# Reading an antibody interface on an anti-anti-sigma factor

The surface this antibody covers is mostly helical. One stretch of the target presents a mix of polar side chains and a leucine, a second adds another leucine beside a threonine and a lysine, and loops supply further lysines and a tyrosine. The target is the anti-anti-sigma regulatory factor (antagonist of anti-sigma factor) from Desulfobacteraceae, and the binder is an Fv. Every structure and every effect on binding described here is predicted by computation, and none has been measured at the bench.

Target sequence: MVSKNQDKDGNLVMKIEGSLSAYDVGELKNRLLTGLTNYQGIVFDINGVTDCDTLGVQLLLSAKKTADKLNKTFHITGYSQSIQDAVTGVGLKAEDFLCFSKEA

Starting Fv: VH: EVQLVQSGAEVKKPGSSVKVSCKASGGSIRHSEISWVRQAPGQGLEWMGAIIVVFDDTNYAQKFQGRVTITADESTSTAYMELSSLRSEDTAVYYCARRDLQGNPGTYWGQGTLVTVSS VL: NFMLTQPHSVSESPGKTVTISCTRSSGSVDDYLYQWYQQRPGSAPTTVIYEDNKRPSGVPDRFSGSIDSSSNSASLTISGLKTEDEADYYCQSEDTSAREAIFGGGTKLTVL

Co-folded model of the target and the binder:
């Protein structure tokens, strides 16, 4: 069997390409919730994210809050200038955002 | 050792509503997903919707959007499914199913509730 | 949404092995998780396989699940068939974008 996109700890590895914005957040929210309800957690790879707005940042914060309530992992890995700019735009520091999912 | 006990069979007229209950034993449903699945006579299983109790987060199959409401009461460990504007094709056995979101994933099924819709 | 297609019926003799297929209509079978439910006549379904190939406690190891990427399908295999295995079997996966559970149409297993 070809393995699912999950790591050794049972986390779903989600790789996002393109936009993390108002147009896409509804479907992505569903995928995040499905991941948190079916796996031990999520590793969210942002390397492919080329566009992000305030609603995209709110989605990531909400995903972390959801993971915490279920006592599950939510880690962000990789780098995206678009996400960094959006995070800064809402008054958060980029380094705080990178440590976003370390809290359980 | 989780048990789900559903309310009893119902006979309904077209155009009315039915509300089926699903009571869980053996602990809180707070960190559970409660799904509702129906089965018309001689037919397969059809997912209607689910609730993630801790978030009060409901999601419904497109076919039932606007007619189905799923709720939960943590204090009584009971989930509910209400289907409105009943038609004869809604005659089915309605099952609840529970999945623990934090633990070992046994999906547990209720015994089923027969709802008959006839004039 | 996608569809999960199962054969309508299969039959096999006691002691033999049967495989029930569950073919996904779109998206890669490898990107999703699959469950299998057994339903005996007049009874509620019970889970026999979850997360592709895992068995709940109490389910005999003659029940196994697998994924075949080349046919884009999940499969339930029952070896050493017993007459009590005669039942309807349903596969299920989730449409992760819509958060909807999708069931296959079901397969009636007859043990001759």
């Amino acid at each position: 069997m070809v393995s699912k996109n999950q790591d050794k700890d049972g986390n779903l590895v989600m790789k996002i390409e393109g936009s993390l914005s108002a147009y896409d957040v509804g479907e992505l929210k569903n995928r995040l919730l499905t991941g948190l309800t079916n796996y031990q957690g999520i590793v969210f790879d942002i390397n492919g994210v080329t566009d992000c707005d305030t609603l995209g940042v709110q989605l990531l914060l909400s995903a972390k809050k959801t993971a915490d309530k279920l006592n599950k992992t939510f880690h962000i890995t990789g780098y995206s200038q678009s996400i960094q700019d959006a995070v800064t735009g809402v008054g958060l520091k980029a380094e705080d955002f990178l440590c976003f999912s370390k809290e359980a | 050792e989780v048990q789900l006990v559903q309310s009893g069979a119902e006979v309904k007229k077209p155009g009315s509503s039915v509300k089926v209950s699903c009571k869980a034993s053996g602990g809180s449903i707070r960190h559970s997903e409660i799904s509702w699945v129906r089965q018309a006579p001689g037919q397969g299983l059809e997912w209607m919707g689910a609730i993630i109790v801790v978030f009060d987060d409901t999601n419904y199959a497109q076919k039932f959007q606007g007619r189905v409401t799923i709720t939960a009461d943590e204090s009584t460990s009971t989930a509910y499914m209400e289907l409105s504007s009943l038609r004869s094709e809604d005659t089915a056995v309605y099952y609840c199913a529970r999945r623990d979101l934090q633990g070992n994933p046994g999906t547990y099924w209720g015994q089923g509730t027969l709802v008959t819709v006839s004039s | 949404n996608f569809m999960l297609t199962q054969p309508h019926s299969v039959s096999e003799s006691p002691g033999k092995t049967v495989t029930i297929s569950c073919t996904r209509s779109s998206g890669s079978v490898d990107d999703y998780l699959y469950q299998w439910y057994q339903q005996r006549p007049g009874s509620a379904p019970t889970t026999v396989i979850y997360e592709d190939n895992k068995r709940p406690s109490g389910v005999p190891d003659r029940f196994s699940g697998s994924i075949d990427s080349s046919s884009n399908s999940a499969s339930l295999t029952i070896s050493g068939l017993k007459t009590e295995d005669e039942a309807d079997y349903y596969c299920q996966s989730e449409d992760t974008s819509a958060r909807e559970a999708i069931f296959g149409g079901g397969t009636k297993l007859t043990v001759l």

Antibody residues carry H: or L: for the heavy or light chain, numbered sequentially along each, and target residues have no prefix. In the starting model, CDR-H2 lies against Leu33, Thr66, Lys69 and Leu70, while CDR-H3 reaches from Thr37 and Asn38 to Leu70 and Lys72. CDR-L3 follows the helix from Glu27 to Thr34, and the other light-chain loops meet Lys4 and Tyr39. Each mutant is compared with the parent sequence, meaning the best design up to that point.

## H:I52V with H:R99F

Together, H:I52V and H:R99F are predicted to weaken binding greatly. In the parent, H:Ile52 of CDR-H2 rests on Leu33, and H:Arg99 of CDR-H3 hydrogen-bonds to Asn38 and the backbone of Thr37. The mutant cannot be placed reliably on the target. Valine has less reach and a phenylalanine ring cannot make those bonds, but this pair alone does not tell us which matters more.

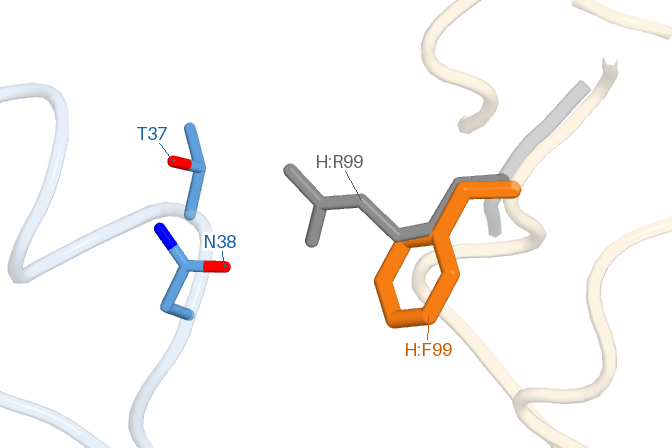
H:R99F laid onto the parent's pose, with the old side chain gray, the new one orange, and target residues Thr37 and Asn38 blue. These views use one predicted model apiece and draw its polar contacts as dashes; the text goes by what most predictions agree on, which may be fewer bonds.

## H:P105R

The CDR-H3 mutation H:P105R is expected to enhance affinity, and it enters the parent sequence. Neither the proline nor the arginine holds a consistent contact with the target in this comparison, so the contacts do not explain the gain. Removing a proline frees the backbone, which may let the loop settle differently.

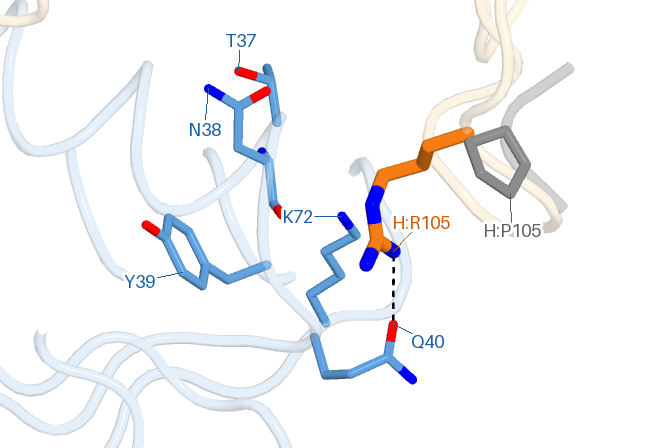
H:P105R with target residues Thr37, Asn38, Tyr39, Gln40 and Lys72.

## L:E94H

L:E94H ranks far worse than the parent sequence. From CDR-L3, L:Glu94 hydrogen-bonds to Thr34 and Asn38, a helical turn apart. Histidine only grazes Asn38, and L:Ser97 also loses its packing against Glu27. A carboxylate on a flexible arm seems able to bridge these polar side chains in a way that the imidazole ring cannot.

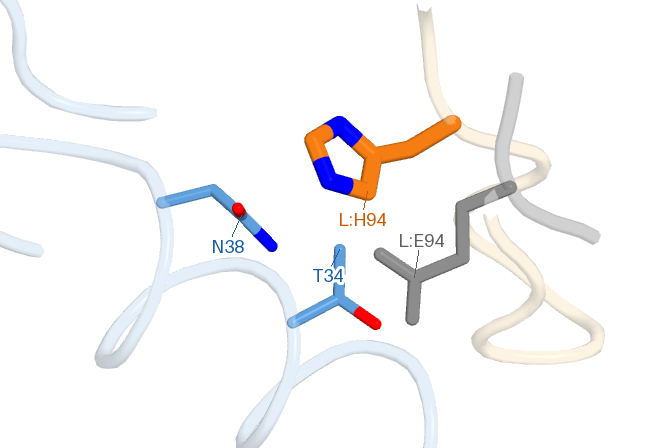
L:E94H beside Thr34 and Asn38 of the target.

## L:Y32W

With L:Y32W in CDR-L1, predicted binding is essentially unchanged, and the tyrosine stays. The main chain at this position bonds to Lys4 with either residue. The larger indole adds packing against Leu12, Thr34, Asn38 and Tyr39, but H:His31 loses its bond to the Lys69 backbone, H:Gln102 its packing on Leu70, and L:Glu94 its bond to Asn38. The gains and losses plausibly cancel.

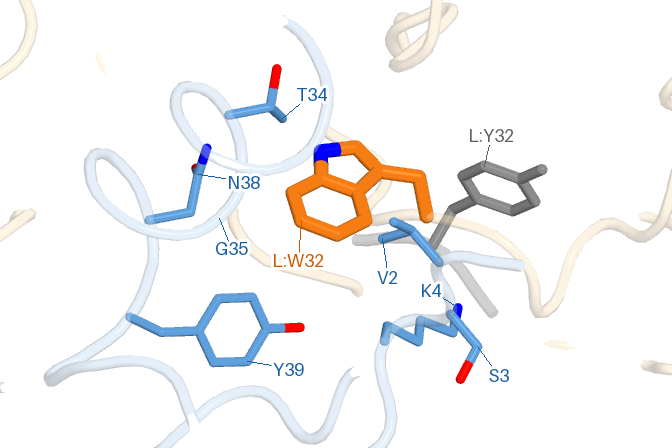
L:Y32W with target residues including Lys4, Thr34, Asn38 and Tyr39.

## L:R99L

L:R99L is expected to reduce affinity sharply. This CDR-L3 arginine lies against Asn30 and Leu33, and with leucine in its place the model finds no convincing arrangement of the complex. Leucine might seem a natural partner for Leu33, but it is not an adequate substitute in this parent. Without a dependable structure, we cannot see why.

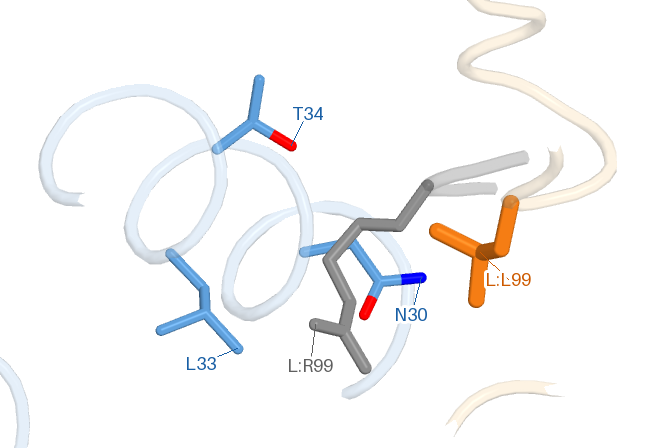
L:R99L superimposed on the parent's pose, with target residues Asn30, Leu33 and Thr34.

## H:R99F

On its own, H:R99F ranks far worse, again with no trustworthy pose. The parent's arginine hydrogen-bonds to the Thr37 backbone and to Asn38, polar partners to which a phenyl ring offers little. In the present parent, then, this mutation is enough for a large predicted loss. The effect of H:I52V alone remains unknown.

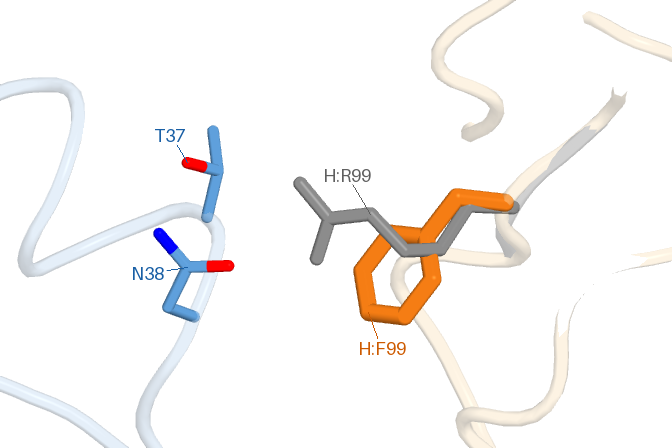
H:R99F placed on the parent's pose next to target residues Thr37 and Asn38.

## L:R99T with L:E100N

A large drop in affinity is predicted for the CDR-L3 pair L:R99T and L:E100N. In the parent, L:Arg99 leans on Asn30 and Leu33, whereas L:Glu100 has no persistent partner on the target. The mutant's placement is too uncertain to read. The earlier leucine result points toward loss of the arginine, although the neighbouring mutation could also disturb the loop.

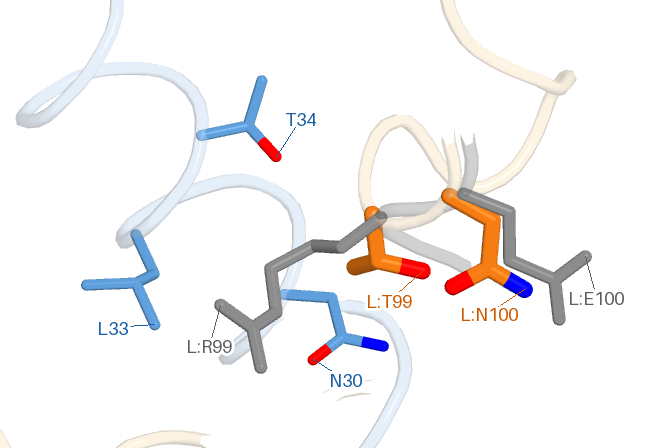
L:R99T and L:E100N overlaid on the parent's pose, with target residues Asn30, Leu33 and Thr34.

## L:D30E with L:A98K

Combining L:D30E and L:A98K is predicted to strengthen binding, and both are carried forward. In CDR-L1, L:Asp30 only brushes Lys4, and the glutamate makes no lasting contact here. In CDR-L3, alanine and lysine alike just skim Asn30. The salt bridge from L:Asp52 to Lys4 is actually lost. These contacts do not account for the improvement, and neither mutation can be credited separately.

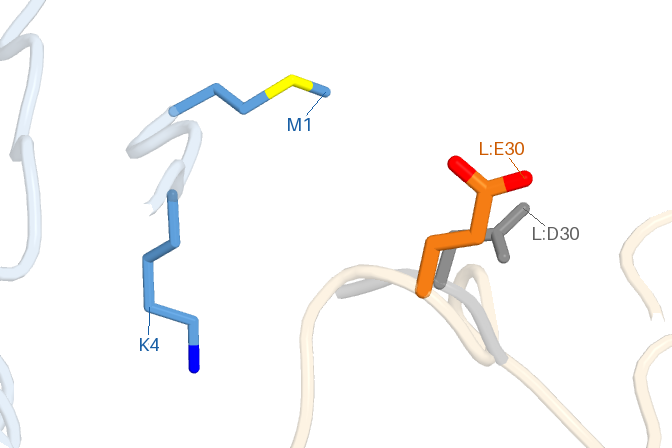
L:D30E with Met1 and Lys4 of the target.

## H:F55L

The H:F55L mutant ranks better and becomes the parent sequence. From CDR-H2, leucine covers the same Thr66, Lys69 and Leu70 patch as phenylalanine. Elsewhere, L:Leu33 gains packing against Asn38 and the L:Asp52 salt bridge to Lys4 returns, while H:Gln102 gives up its packing on Leu70. A smaller hydrophobic side chain may satisfy this patch while letting the light chain seat more comfortably.

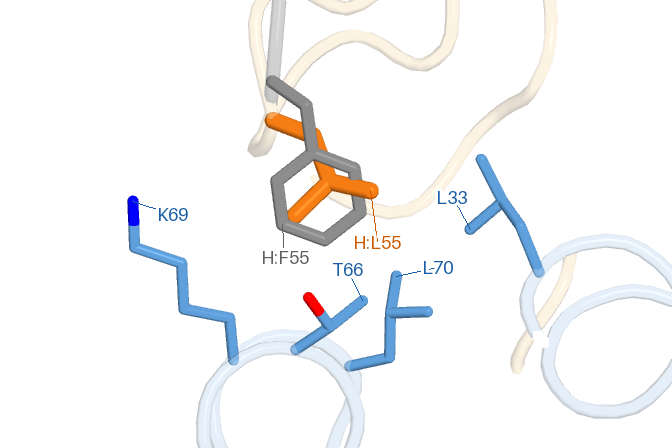
H:F55L among target residues Leu33, Thr66, Lys69 and Leu70.

## H:R99F in the H:Leu55 background

In this parent, H:R99F is again expected to reduce affinity, though less severely than before. This time there is a structure to inspect: the ring makes only glancing contact with Thr37 and Asn38, where arginine forms hydrogen bonds. That supports the inference that this end of the target helix calls for a hydrogen-bond donor, which bulk alone cannot replace.

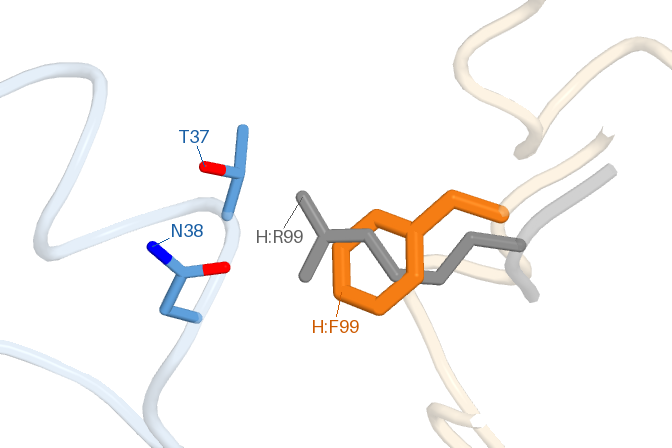
H:R99F beside the target's Thr37 and Asn38.

## H:H31E

H:H31E, in CDR-H1, ranks about level with the parent and is not retained. Histidine bonds to the Lys69 backbone and rests against Leu70, whereas glutamate bonds to Asn71. L:Leu33 also loses its packing on Asn38, and L:Thr96 its bond to Arg31. The new polar partner may compensate, or the lost contacts may be worth little.

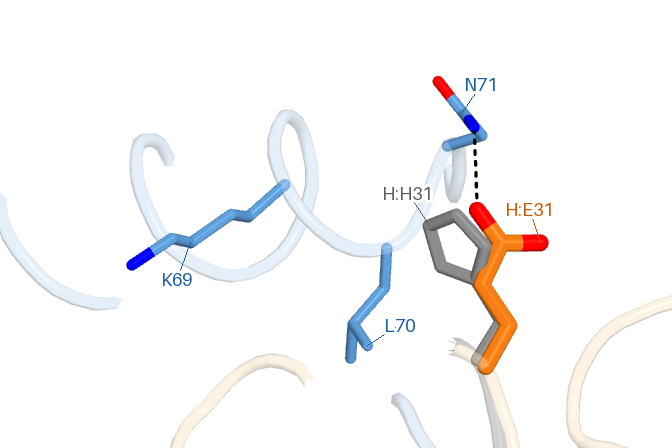
H:H31E with target residues Lys69, Leu70 and Asn71.

## H:L101E with L:L33N

The double mutant H:L101E and L:L33N is predicted to weaken binding substantially. H:Leu101 sits against Thr37 and bonds through its backbone to Lys72, while the glutamate keeps no regular contact. L:Leu33 trades its packing on Asn38 and Tyr39 for an asparagine hydrogen bond to Tyr39.

The changes spread further. H:Ile52 comes off Leu33, H:Gln102 loses its bond to the Leu70 backbone, and the L:Glu30 backbone loses a bond it makes to Lys4 in this parent. New contacts from L:Glu94 to Thr34 and from L:Arg99 to Asn30 evidently do not compensate. Nonpolar packing probably matters at one or both leucines, but their shares cannot be separated.

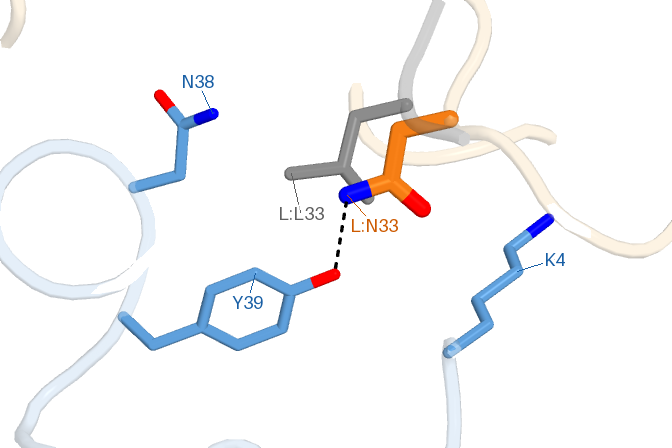
L:L33N with Lys4, Asn38 and Tyr39 of the target.

## H:H31W

Little change in affinity is expected from H:H31W, so histidine remains. Tryptophan keeps the packing against Leu70 but drops the bond to the Lys69 backbone. Taken with the glutamate mutant, this suggests that the bond is dispensable and that the position accepts quite different chemistry.

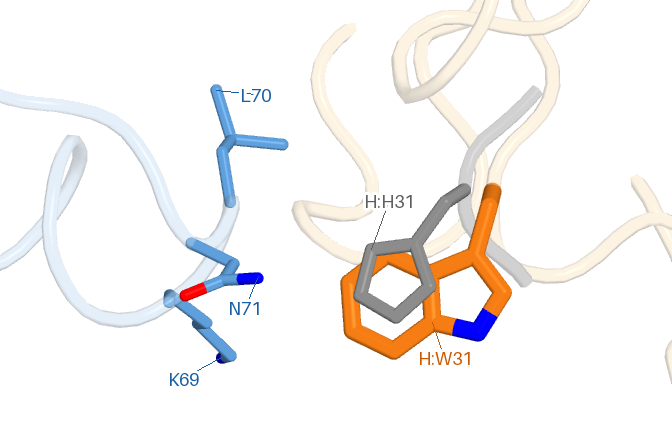
H:H31W alongside target residues Lys69, Leu70 and Asn71.

## L:R99L in the H:Leu55 background

Here L:R99L ranks about the same as the parent sequence, which keeps its arginine. Leucine still lies against Asn30 but no longer against Leu33, and the L:Thr96 bond to Arg31 disappears. The same mutation carries a heavy predicted cost before L:D30E, L:A98K and H:F55L are present. Some part of that set apparently makes the interface less dependent on L:Arg99.

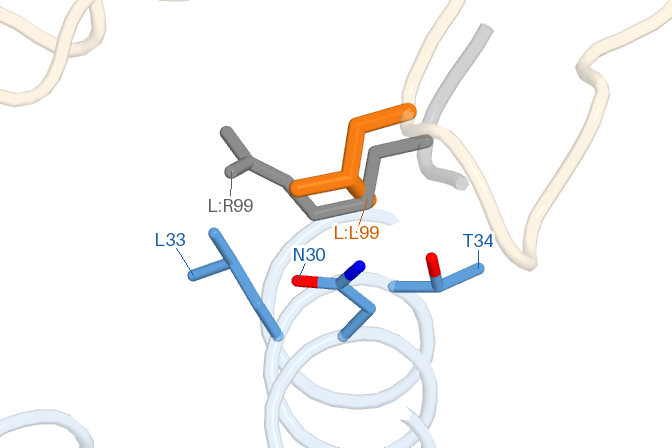
L:R99L next to target residues Asn30, Leu33 and Thr34.

## L:T96E

L:T96E leaves predicted binding much as it is and is not carried forward. Threonine bonds to Arg31 and packs against Thr34. Glutamate keeps that packing and forms a backbone hydrogen bond to Thr34, but loses Arg31. One might expect a salt bridge with that arginine, yet none appears in the model.

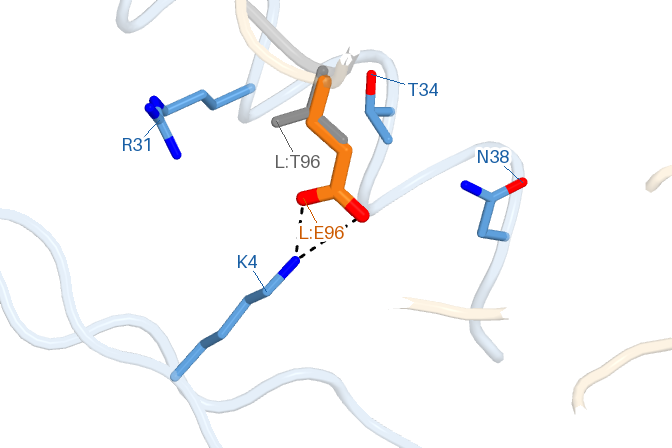
L:T96E with target residues Lys4, Arg31, Thr34 and Asn38.

## L:S97E

The neighbouring mutation L:S97E is predicted to be roughly neutral, and serine stays. Either residue packs against Glu27 and bonds through its backbone to Asn30. Glutamate brings a negative charge close to Glu27, and L:Thr96 loses its bond to Arg31. Solvent may soften the repulsion, and the main-chain bond needs no particular side chain.

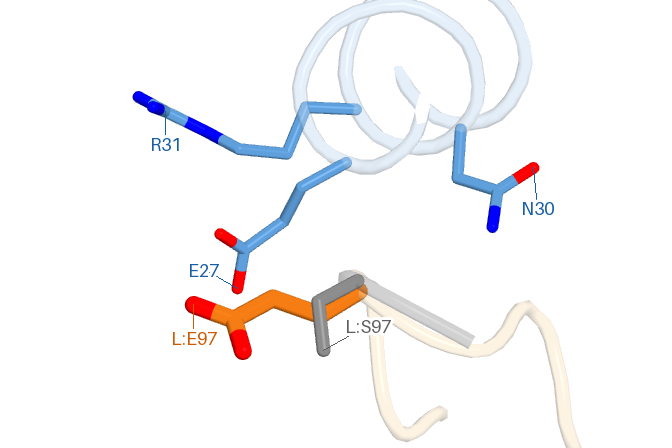
L:S97E near the target's Glu27, Asn30 and Arg31.

## L:K98F

L:K98F ranks neither clearly better nor worse, leaving the parent sequence as it is. Phenylalanine, like lysine, scarcely reaches Asn30. L:Ser97 gains a hydrogen bond to Glu27, while H:Ile52 loses Leu33 and L:Thr96 loses Arg31. Positive charge at this position appears unnecessary in this parent.

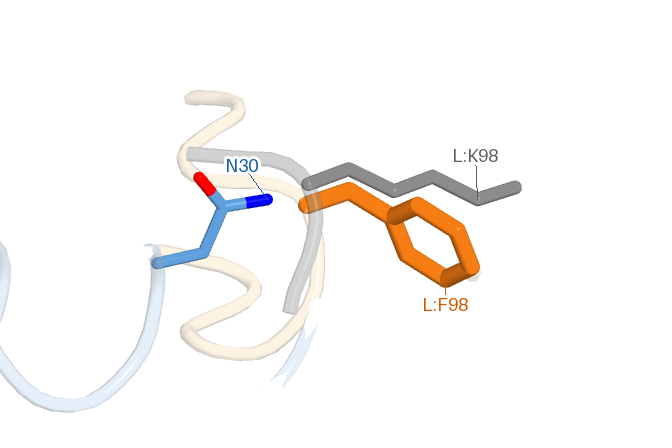
L:K98F with target residue Asn30.

## H:R99K

H:R99K is expected to leave affinity about unchanged, and arginine is retained. Lysine reproduces the hydrogen bonds to the Thr37 backbone and Asn38. Elsewhere, L:Glu94 gains packing on Thr34 and H:Ile52 loses it on Leu33. Set against the phenylalanine mutants, this suggests that the position needs a long, positively charged donor, and that either basic residue serves.

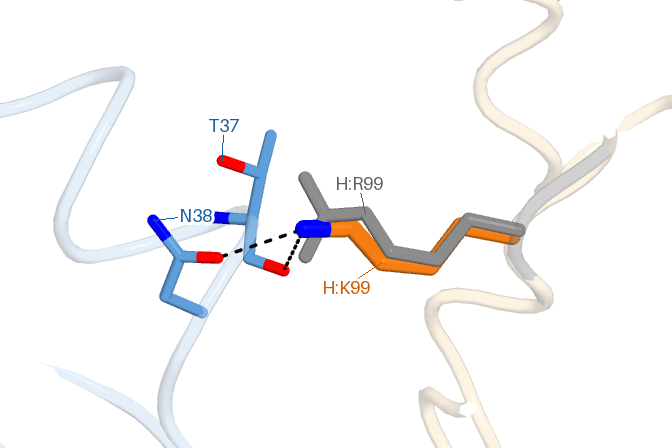
H:R99K beside target residues Thr37 and Asn38.

## H:F55L, H:P105R, L:D30E and L:A98K together

The best design of the series carries these four mutations and ranks far better than the start, with moderate confidence in its predicted interface.

Final Fv: VH: EVQLVQSGAEVKKPGSSVKVSCKASGGSIRHSEISWVRQAPGQGLEWMGAIIVVLDDTNYAQKFQGRVTITADESTSTAYMELSSLRSEDTAVYYCARRDLQGNRGTYWGQGTLVTVSS VL: NFMLTQPHSVSESPGKTVTISCTRSSGSVEDYLYQWYQQRPGSAPTTVIYEDNKRPSGVPDRFSGSIDSSSNSASLTISGLKTEDEADYYCQSEDTSKREAIFGGGTKLTVL

In this model H:Arg105 does engage the target. It hydrogen-bonds to Gln40 and the Asn38 backbone and lies against Asn38 and Tyr39, although it also approaches the like charge of Lys72. These contacts are not consistent when the mutation first enters, so they are only a possible explanation for its predicted benefit.

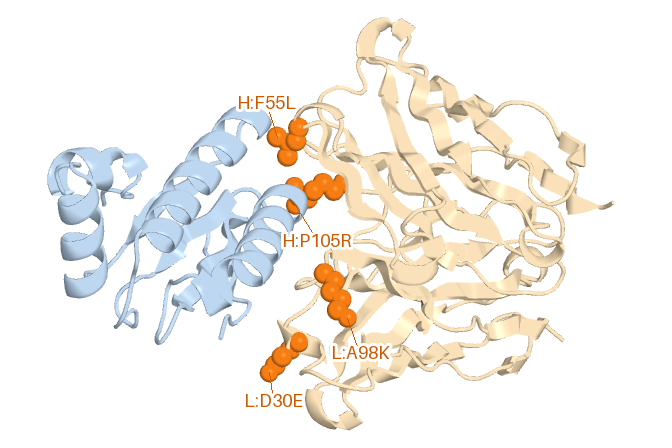
The whole final complex, with the target pale blue, the binder pale orange, and the side chains that differ from the start as orange spheres.

## What this target asks of a binder

The predictions favor polar complementarity around Thr34, Thr37 and Asn38: arginine or lysine at H:99, and glutamate at L:94. Around that centre they favor aliphatic packing, with leucine preferred to phenylalanine at H:55 against Thr66, Lys69 and Leu70, and with H:Leu101 and L:Leu33 kept against Thr37, Asn38 and Tyr39. Arginine is preferred to proline at H:105. L:Glu30 and L:Lys98 help as a pair, for reasons the contacts leave open.

There is latitude at H:31, L:32 and L:96 to L:98, where added bulk or charge in single mutants brings no clear predicted gain or loss. The changes to avoid are phenylalanine at H:99, histidine at L:94, and polar replacement of H:Leu101 and L:Leu33 together. Arginine is the safer choice at L:99, since leucine is tolerated there in one background and is predicted to weaken binding greatly in another.